Researcher: The site on 50S ribosomal protein L29 from Beijerinckiaceae mixes greasy helical surfaces with acidic and basic side chains, so an antibody Fv must cover hydrocarbon without stranding charges.

The target: MTPEHEFIEDLIEIRSKLKKQLGLIEAGKMGTGGAVAASASEATKARLKRLIEDFNDLLKENASADRT

The starting Fv: VH: QVQLVQSGAEVKKPGASVKVSCKASGYTFDFSITHWVRQAPGQGLEWMGTILVILGYTNYAQKFQGRVSMTRDTSTSTVYMELSSLRYEDTAVYYCARFDFSLDGDESYYFEEDLEYWGQGTLVTVSS VL: QSVLTQPASVSGSPGQSITISCTGTSSDVGNYDRISWYQQHPGKAPKLMIYEGKERPSGVSSRFSGSKSGNTASLTISGLQAEDEADYYCFSETIVRRSVFGGGTKLTVL

Modelled complex:
């Protein structure tokens, strides 16, 4: 519909992909493209959790802006 | 290898504008977060703002609101920082720093390497 | 107002351990998983030493460690070496809210 609606949908989709990647790492089923060492998964999980939190914050700010 | 190459040094007069470029080479430009950071001579690091490259979303430090603009051009893998109404105290080395996260549309995402890269810095001198 | 306070300088002898502090408000430092530490040698871009409070990037010596106590994040360097002489910055990062650097700490190895 609007550029603002498309932006929010894109945020939701990116956050969903980050959550899925985190879930795969937590389940020991890291994705394709290369081998993942177990120690690297702890650092990667921490960074993914931080990014997901940042996207949650972006969605909160943009949902409030949309209501004006 | 991922590398960030910045545009060359600039000399500007007070009141002018400067636009610094930061070109990524290697891969995966779309899924990155770029910070712009400056350092005046003999001073510490100062965060200026952030661009989420995939969406063009920007967040600027309050000090620079109204004077800074951060943009990207995905066709050239380049991020830009433009600072207007230059003052003598804007004399600094300006860095771009990039944080990647690896995503694709088909479920292949992972972090394999260090996700932070810094450009070489761009000296901007403001003098009359 | 987010302010990250670091000592202006610290010093140590080769082989010793030193700790650099980074103190802020509970909103900045209370989430130590967001604190990064950067090393900067003269004339060079900063280098990431610690991220997410305590994680080391690949290629960073295990002599570098991050920790927290209350509203203070700390970088500890053990087995000091001459090449550790540099400026060190803590950084609180977010995409949405204000990111901020600490004022920096000059480490001298005597």
């Amino acid at each position: 519909m609007t550029p603002e609606h498309e932006f929010i949908e894109d945020l939701i989709e990116i956050r969903s992909k980050l959550k899925k990647q985190l879930g795969l790492i937590e389940a020991g089923k890291m994705g394709t493209g290369g081998a993942v060492a177990a120690s690297a998964s702890e650092a990667t999980k921490a960074r993914l959790k931080r990014l997901i939190e940042d996207f949650n914050d972006l969605l909160k700010e943009n949902a409030s802006a949309d209501r004006t | 290898q991922v590398q960030l190459v910045q545009s060359g040094a600039e000399v500007k007069k007070p009141g002018a504008s400067v636009k610094v470029s930061c070109k990524a080479s290697g891969y995966t430009f779309d899924f990155s977060i770029t910070h712009w950071v400056r350092q005046a001579p003999g001073q510490g690091l100062e965060w200026m703002g952030t661009i989420l490259v995939i969406l063009g979303y920007t967040n600027y430090a309050q000090k620079f609101q109204g004077r800074v603009s951060m943009t990207r051009d995905t066709s050239t893998s380049t991020v830009y920082m433009e600072l207007s109404s230059l003052r003598y105290e804007d004399t600094a080395v300006y860095y771009c720093a990039r944080f990647d996260f690896s995503l694709d549309g088909d479920e292949s995402y992972y972090f394999e390497e260090d996700l932070e890269y810094w450009g070489q810095g761009t000296l901007v001198t403001v003098s009359s | 107002q987010s302010v990250l306070t670091q000592p202006a300088s610290v010093s140590g002898s080769p082989g010793q351990s030193i700790t650099i502090s980074c103190t802020g408000t509970s909103s900045d430092v209370g989430n130590y998983d967001r604190i990064s530490w950067y090393q900067q040698h003269p004339g060079k871009a900063p280098k990431l030493m610690i991220y997410e409070g305590k994680e080391r990037p690949s290629g960073v010596s295990s002599r570098f460690s991050g920790s927290k106590s209350g509203n203070t994040a700390s970088l500890t360097i053990s087995g000091l070496q001459a090449e550790d002489e540099a400026d060190y910055y803590c950084f609180s990062e977010t995409i949405v809210r204000r990111s901020v650097f600490g004022g920096g700490t000059k480490l001298t190895v005597l």

Modeller: All structures and outcomes here are computed, not measured. Binder residues carry HC or LC for heavy or light chain, numbered sequentially along each; unprefixed residues are the target's.

Researcher: The first round is HC Glu107Leu, replacing a salt bridge partner of Lys20. Does the variant hold the target more tightly?

Modeller: Seemingly not; its predicted grip stays similar, so the starting design stands. Leucine only grazes Gln21 and the binder shifts. That salt bridge appears dispensable.

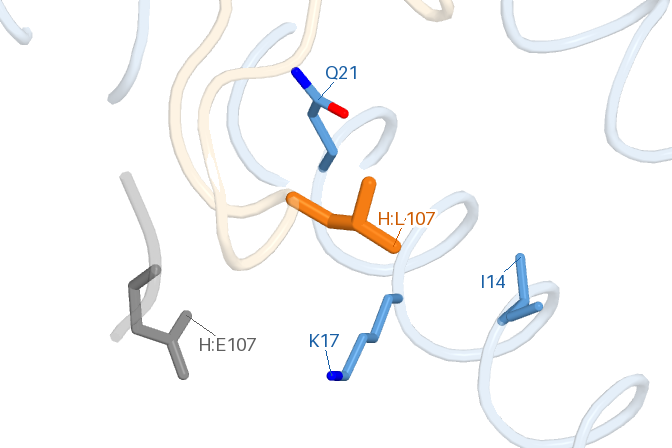
HC Glu107Leu with Ile14, Lys17 and Gln21, showing the old side chain gray, the new orange and target residues blue. Dashes in these pictures mark polar contacts in a single prediction; only those that persist from model to model count as bonds in the text.

Researcher: HC Tyr57Leu replaces a ring lying against Phe7 and Leu58. Is that predicted to be an improvement?

Modeller: No, a step backward. The variant cannot be placed reliably, so its contacts are unknown. Perhaps leucine is too small to span both residues.

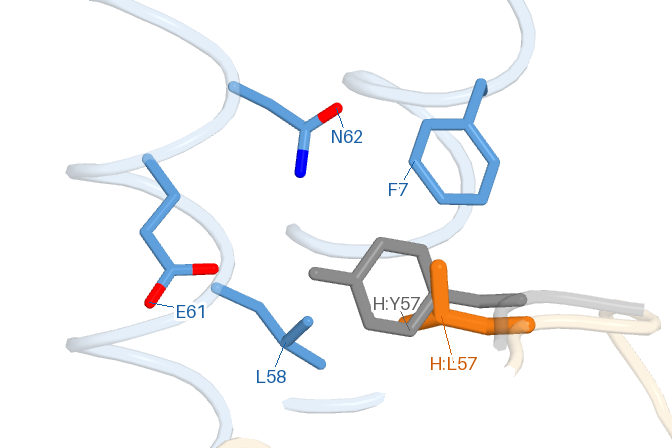
HC Tyr57Leu with Phe7, Leu58, Glu61 and Asn62.

Researcher: HC Ser108 has no consistent target contact. What does HC Ser108Pro do to affinity?

Modeller: It raises predicted affinity and is carried forward. Proline nestles against Leu24, Ile25 and Lys29, and the binder shifts, bringing HC Phe31 onto Ile14, Leu51 and Phe55. The proline ring probably supplies nonpolar surface while restraining the CDR-H3 loop.

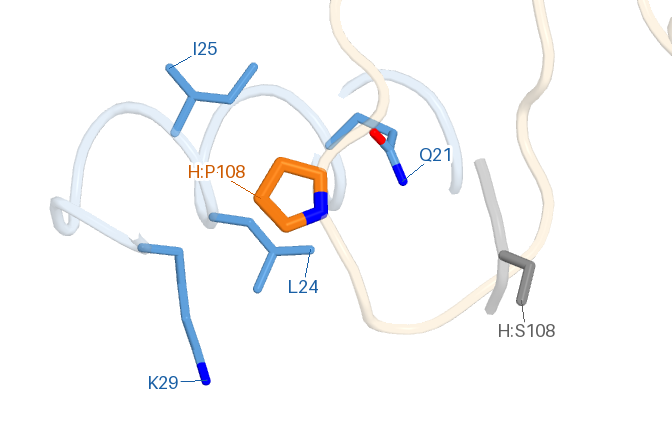
HC Ser108Pro with Gln21, Leu24, Ile25 and Lys29.

Researcher: In HC Leu55Lys/Tyr57Glu, the old leucine touches Phe7, Asp10 and Ile14, and the tyrosine Phe7 and Leu58. Is the hold tighter?

Modeller: Seemingly not; the predicted grip loosens greatly, and no reliable pose emerges. Charges likely suit this mostly greasy patch poorly, since burying them means stripping away water. Neither edit can be blamed alone.

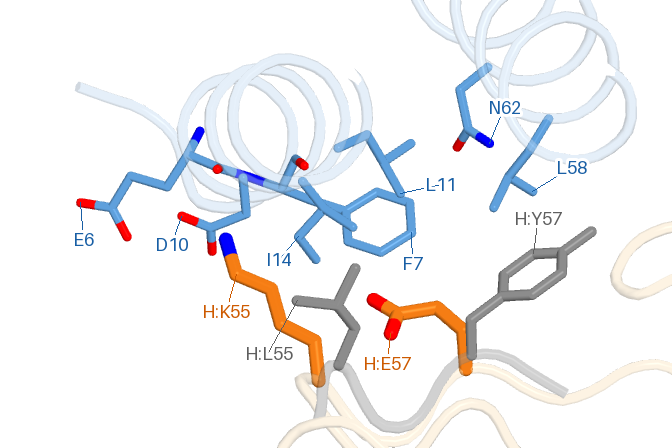
HC Leu55Lys/Tyr57Glu with Phe7, Asp10, Leu11, Ile14 and Leu58.

Researcher: LC Arg34 touches Arg50 and pairs with Asp54, while LC Glu93 pairs with Arg50. Is LC Arg34Val/Glu93Tyr expected to beat the best design so far?

Modeller: No, it falls behind. Valine still touches Arg50 and tyrosine just brushes it, but both salt bridges vanish, which plausibly explains the combined loss.

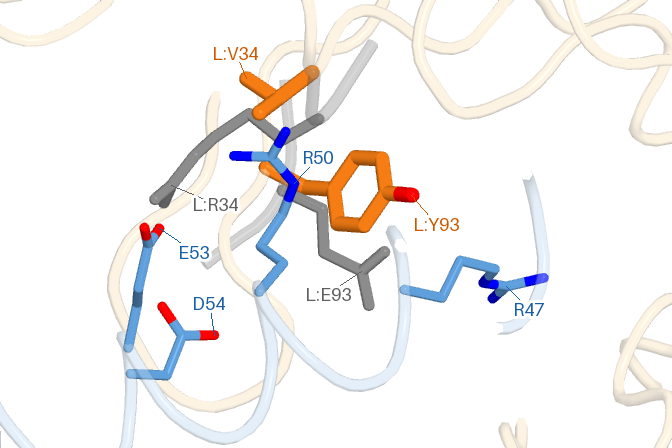
LC Arg34Val/Glu93Tyr with Arg47, Arg50, Glu53 and Asp54.

Researcher: LC Glu55, in CDR-L2, rests against Ala43. How does LC Glu55Phe affect affinity?

Modeller: Computed affinity rises, and the edit is kept. The ring covers Glu42, Ala43 and Ala46. Small alanines probably leave room for it, and removing a negative charge near Glu42 may also help.

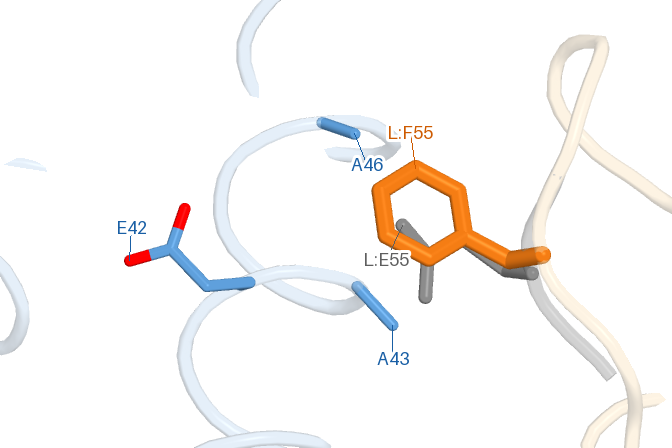
LC Glu55Phe with Glu42, Ala43 and Ala46.

Researcher: LC Thr94Val changes a CDR-L3 residue that now only skims Arg50 and Asp54. Does the grip tighten?

Modeller: Seemingly not; it is predicted to loosen. Valine grazes Asp54, while elsewhere HC Phe31 loses its hydrophobic contacts. The threonine hydroxyl, which bonds to Asp54 in the starting design, may matter, but the local contacts explain little.

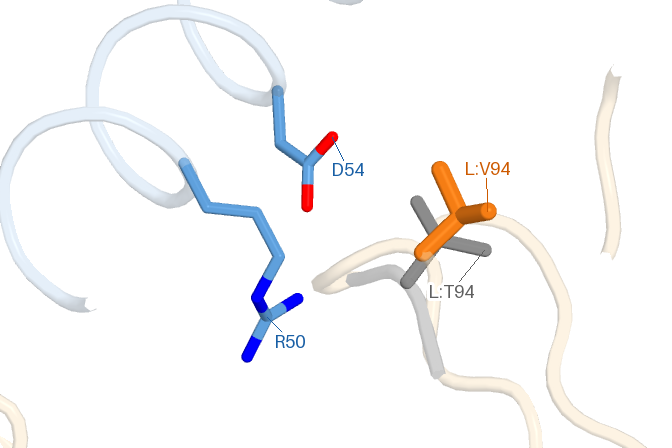
LC Thr94Val with Arg50 and Asp54.

Researcher: HC Pro108Ile replaces the ring against Leu24, Ile25 and Lys29. Is it a predicted improvement?

Modeller: No, a step backward. Isoleucine finds no lasting contact, and HC Tyr109 loses its backbone hydrogen bond to Gln21. Hydrophobicity alone seems insufficient here.

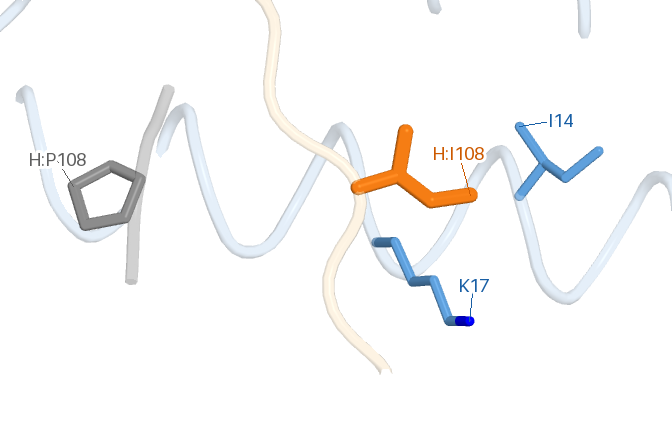
HC Pro108Ile with Ile14 and Lys17.

Researcher: HC Phe111 lies against Thr44 and Arg47, with a backbone hydrogen bond to Thr44. What does HC Phe111Gln do to affinity?

Modeller: It leaves modelled affinity about the same and is not kept. Glutamine makes no persistent contact, suggesting that the ring contributes little overall.

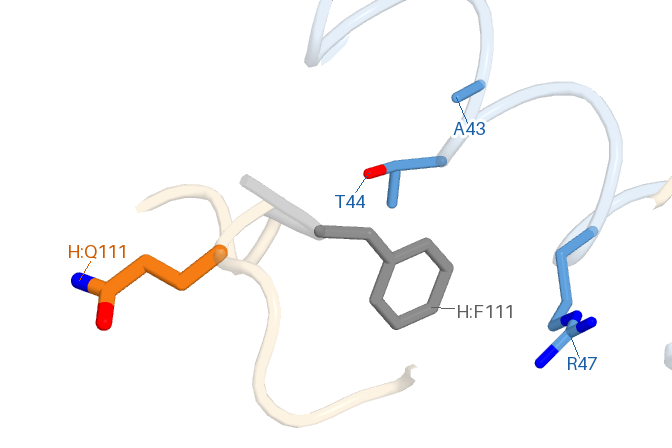
HC Phe111Gln with Ala43, Thr44 and Arg47.

Researcher: HC Pro108Leu again changes the residue touching Leu24, Ile25 and Lys29. Does this variant hold on more tightly?

Modeller: Seemingly not; its computed grip weakens. Leucine fails to settle on the target, and HC Tyr110 leaves Ile25. Serine, isoleucine and leucine all trail proline, which points to its backbone constraint.

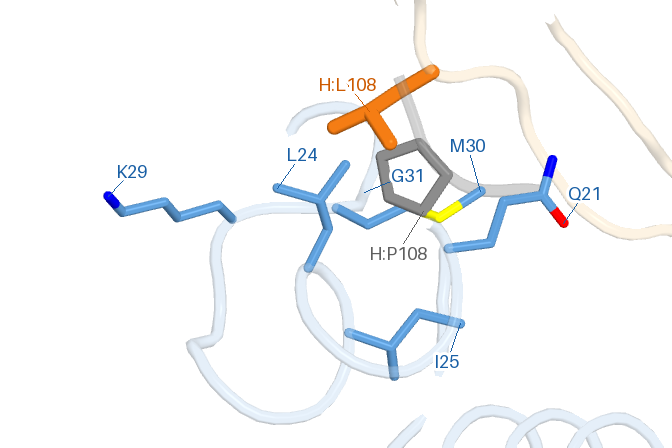
HC Pro108Leu with Gln21, Leu24, Ile25, Lys29, Met30 and Gly31.

Researcher: LC Glu52 forms salt bridges with Arg47 and Arg50. Is LC Glu52Asp predicted to improve on the best design so far?

Modeller: No, they are roughly equal, so glutamate stays. Aspartate keeps both bridges, so charge probably matters more than length.

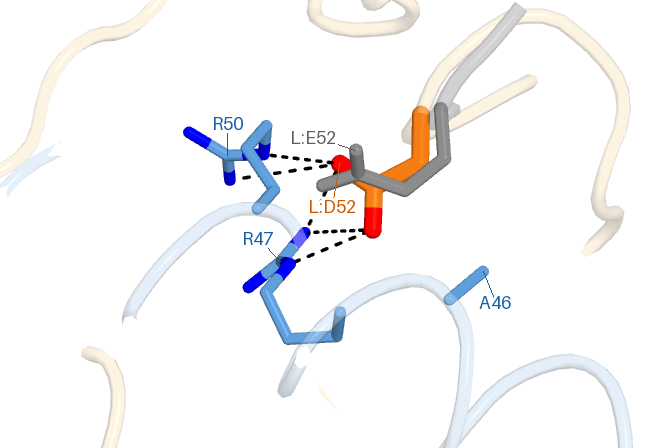
LC Glu52Asp with Ala46, Arg47 and Arg50.

Researcher: LC Tyr51Trp enlarges a framework residue touching Ala43. What happens to affinity?

Modeller: Little change is predicted, and tyrosine stays. Tryptophan reaches Arg47 as well as Ala43, but the added contact apparently buys nothing.

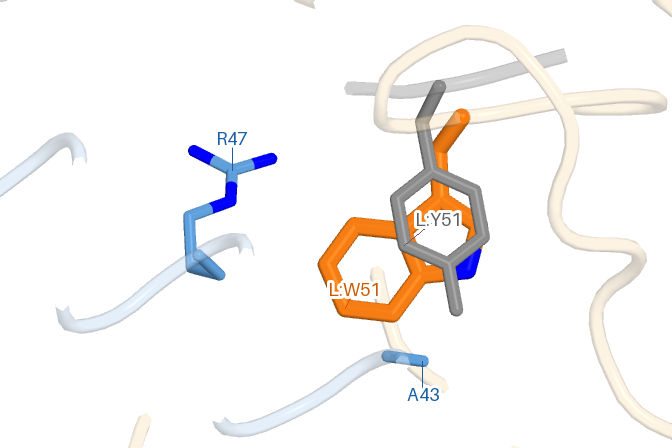
LC Tyr51Trp with Ala43 and Arg47.

Researcher: HC Tyr57Ile/Phe99Ser replaces one ring against Phe7 and Leu58 and another against Arg47. Is the hold firmer?

Modeller: Seemingly not; the modelled grip loosens. Isoleucine keeps Phe7 but misses Leu58, and serine hardly reaches Arg47. Lost packing is the likely cause, though each edit's share is unknown.

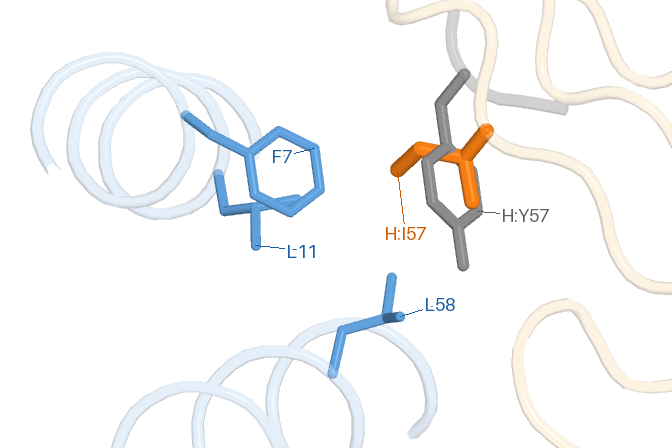
HC Tyr57Ile with Phe7, Leu11 and Leu58.

Researcher: In HC Phe111Leu/LC Val96Ser, the old phenylalanine touches Thr44 and Arg47, and the valine Asp54 and Leu58. Is an improvement expected?

Modeller: Yes, and both edits are carried forward. Leucine keeps those contacts and the backbone bond to Thr44, and adds Ala43. Serine stays against Asp54 and Leu58 and gains a hydrogen bond to Asp54. A hydroxyl plausibly suits that acid better than a methyl does, but either edit could account for the gain.

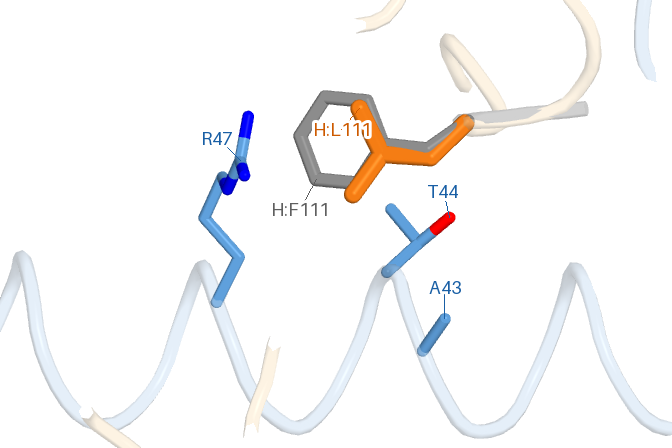
HC Phe111Leu with Ala43, Thr44 and Arg47.

Researcher: HC Tyr110 sits among Ile25, Gly31, Val36 and Ser41 and hydrogen-bonds to the Lys29 backbone. LC Phe55 now covers Ser39, Glu42 and Ala43. What does HC Tyr110Lys/LC Phe55Met do to affinity?

Modeller: It reduces predicted affinity. Lysine has no stable contact, while methionine keeps Ser39 and Ala43 but loses Glu42. Losing either ring could be responsible.

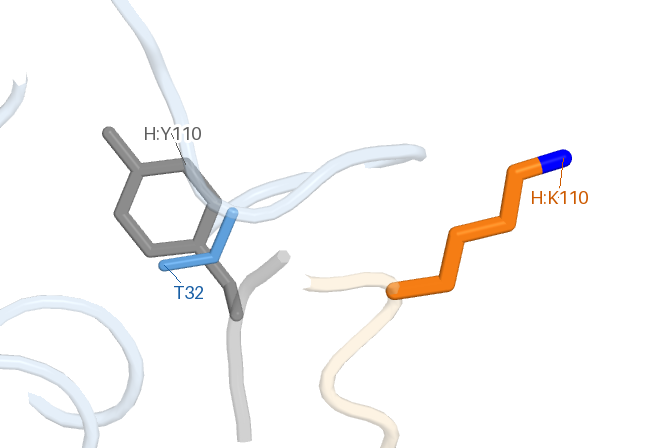
HC Tyr110Lys with Thr32.

Researcher: HC Ser102Asp changes a CDR-H3 residue that just brushes Gln21. Does it grip more tightly?

Modeller: Seemingly not; the predicted grip is similar, and serine stays. Aspartate also only brushes Gln21, so the position is probably peripheral.

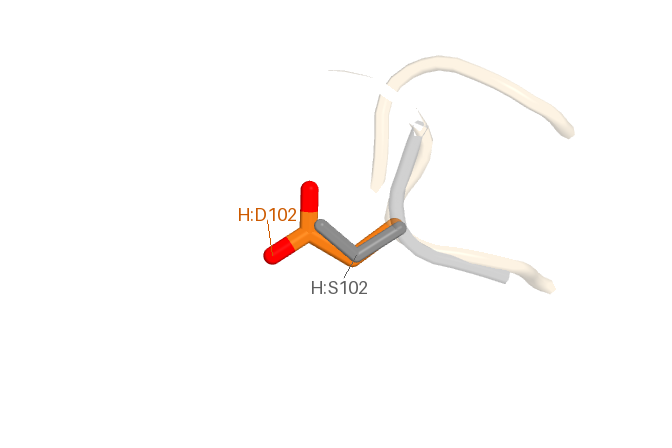
HC Ser102Asp, with no target residue near enough to draw.

Researcher: Which design is best overall?

Modeller: The one carrying HC Ser108Pro/Phe111Leu and LC Glu55Phe/Val96Ser. It is predicted to bind far better than the start, with moderate confidence in its modelled interface.

Its sequence: VH: QVQLVQSGAEVKKPGASVKVSCKASGYTFDFSITHWVRQAPGQGLEWMGTILVILGYTNYAQKFQGRVSMTRDTSTSTVYMELSSLRYEDTAVYYCARFDFSLDGDEPYYLEEDLEYWGQGTLVTVSS VL: QSVLTQPASVSGSPGQSITISCTGTSSDVGNYDRISWYQQHPGKAPKLMIYEGKFRPSGVSSRFSGSKSGNTASLTISGLQAEDEADYYCFSETISRRSVFGGGTKLTVL

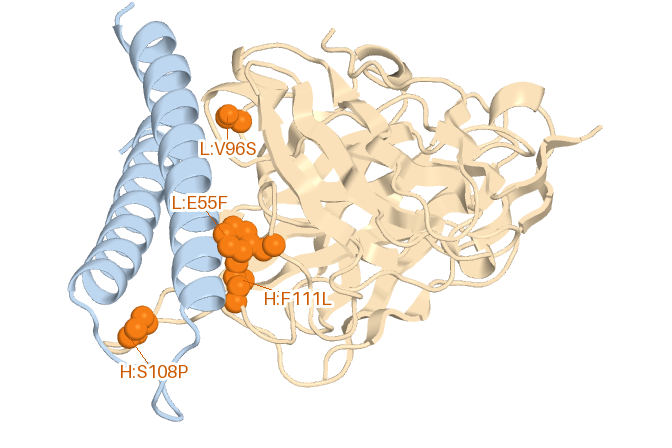
The whole final complex, with the target pale blue, the binder pale orange and side chains that differ from the start as orange spheres.

Researcher: What does this target want from a binder?

Modeller: The predictions favor hydrophobic cover for the patch around Phe7, Ile14 and Leu58, supplied by HC Phe31, HC Leu55 and HC Tyr57. Near Ile25 and the adjoining target loop, they favor a rigid proline at HC 108 and probably an aromatic at HC 110. Over Ala43, a ring at LC 55 does better than an acid.

Along the charged helix they favor complementary partners: acids at LC 52 and LC 93 for the Arg47 and Arg50 region, and LC Arg34, perhaps helped by a small hydroxyl at LC 96, for Asp54. HC 102, HC 107, HC 111 and LC 51 seem more tolerant.

They argue against putting charges on the greasy patch, shrinking HC Tyr57, swapping HC Pro108 for branched hydrocarbons, exchanging LC Thr94 for valine, or removing the LC Arg34 and LC Glu93 salt bridges together.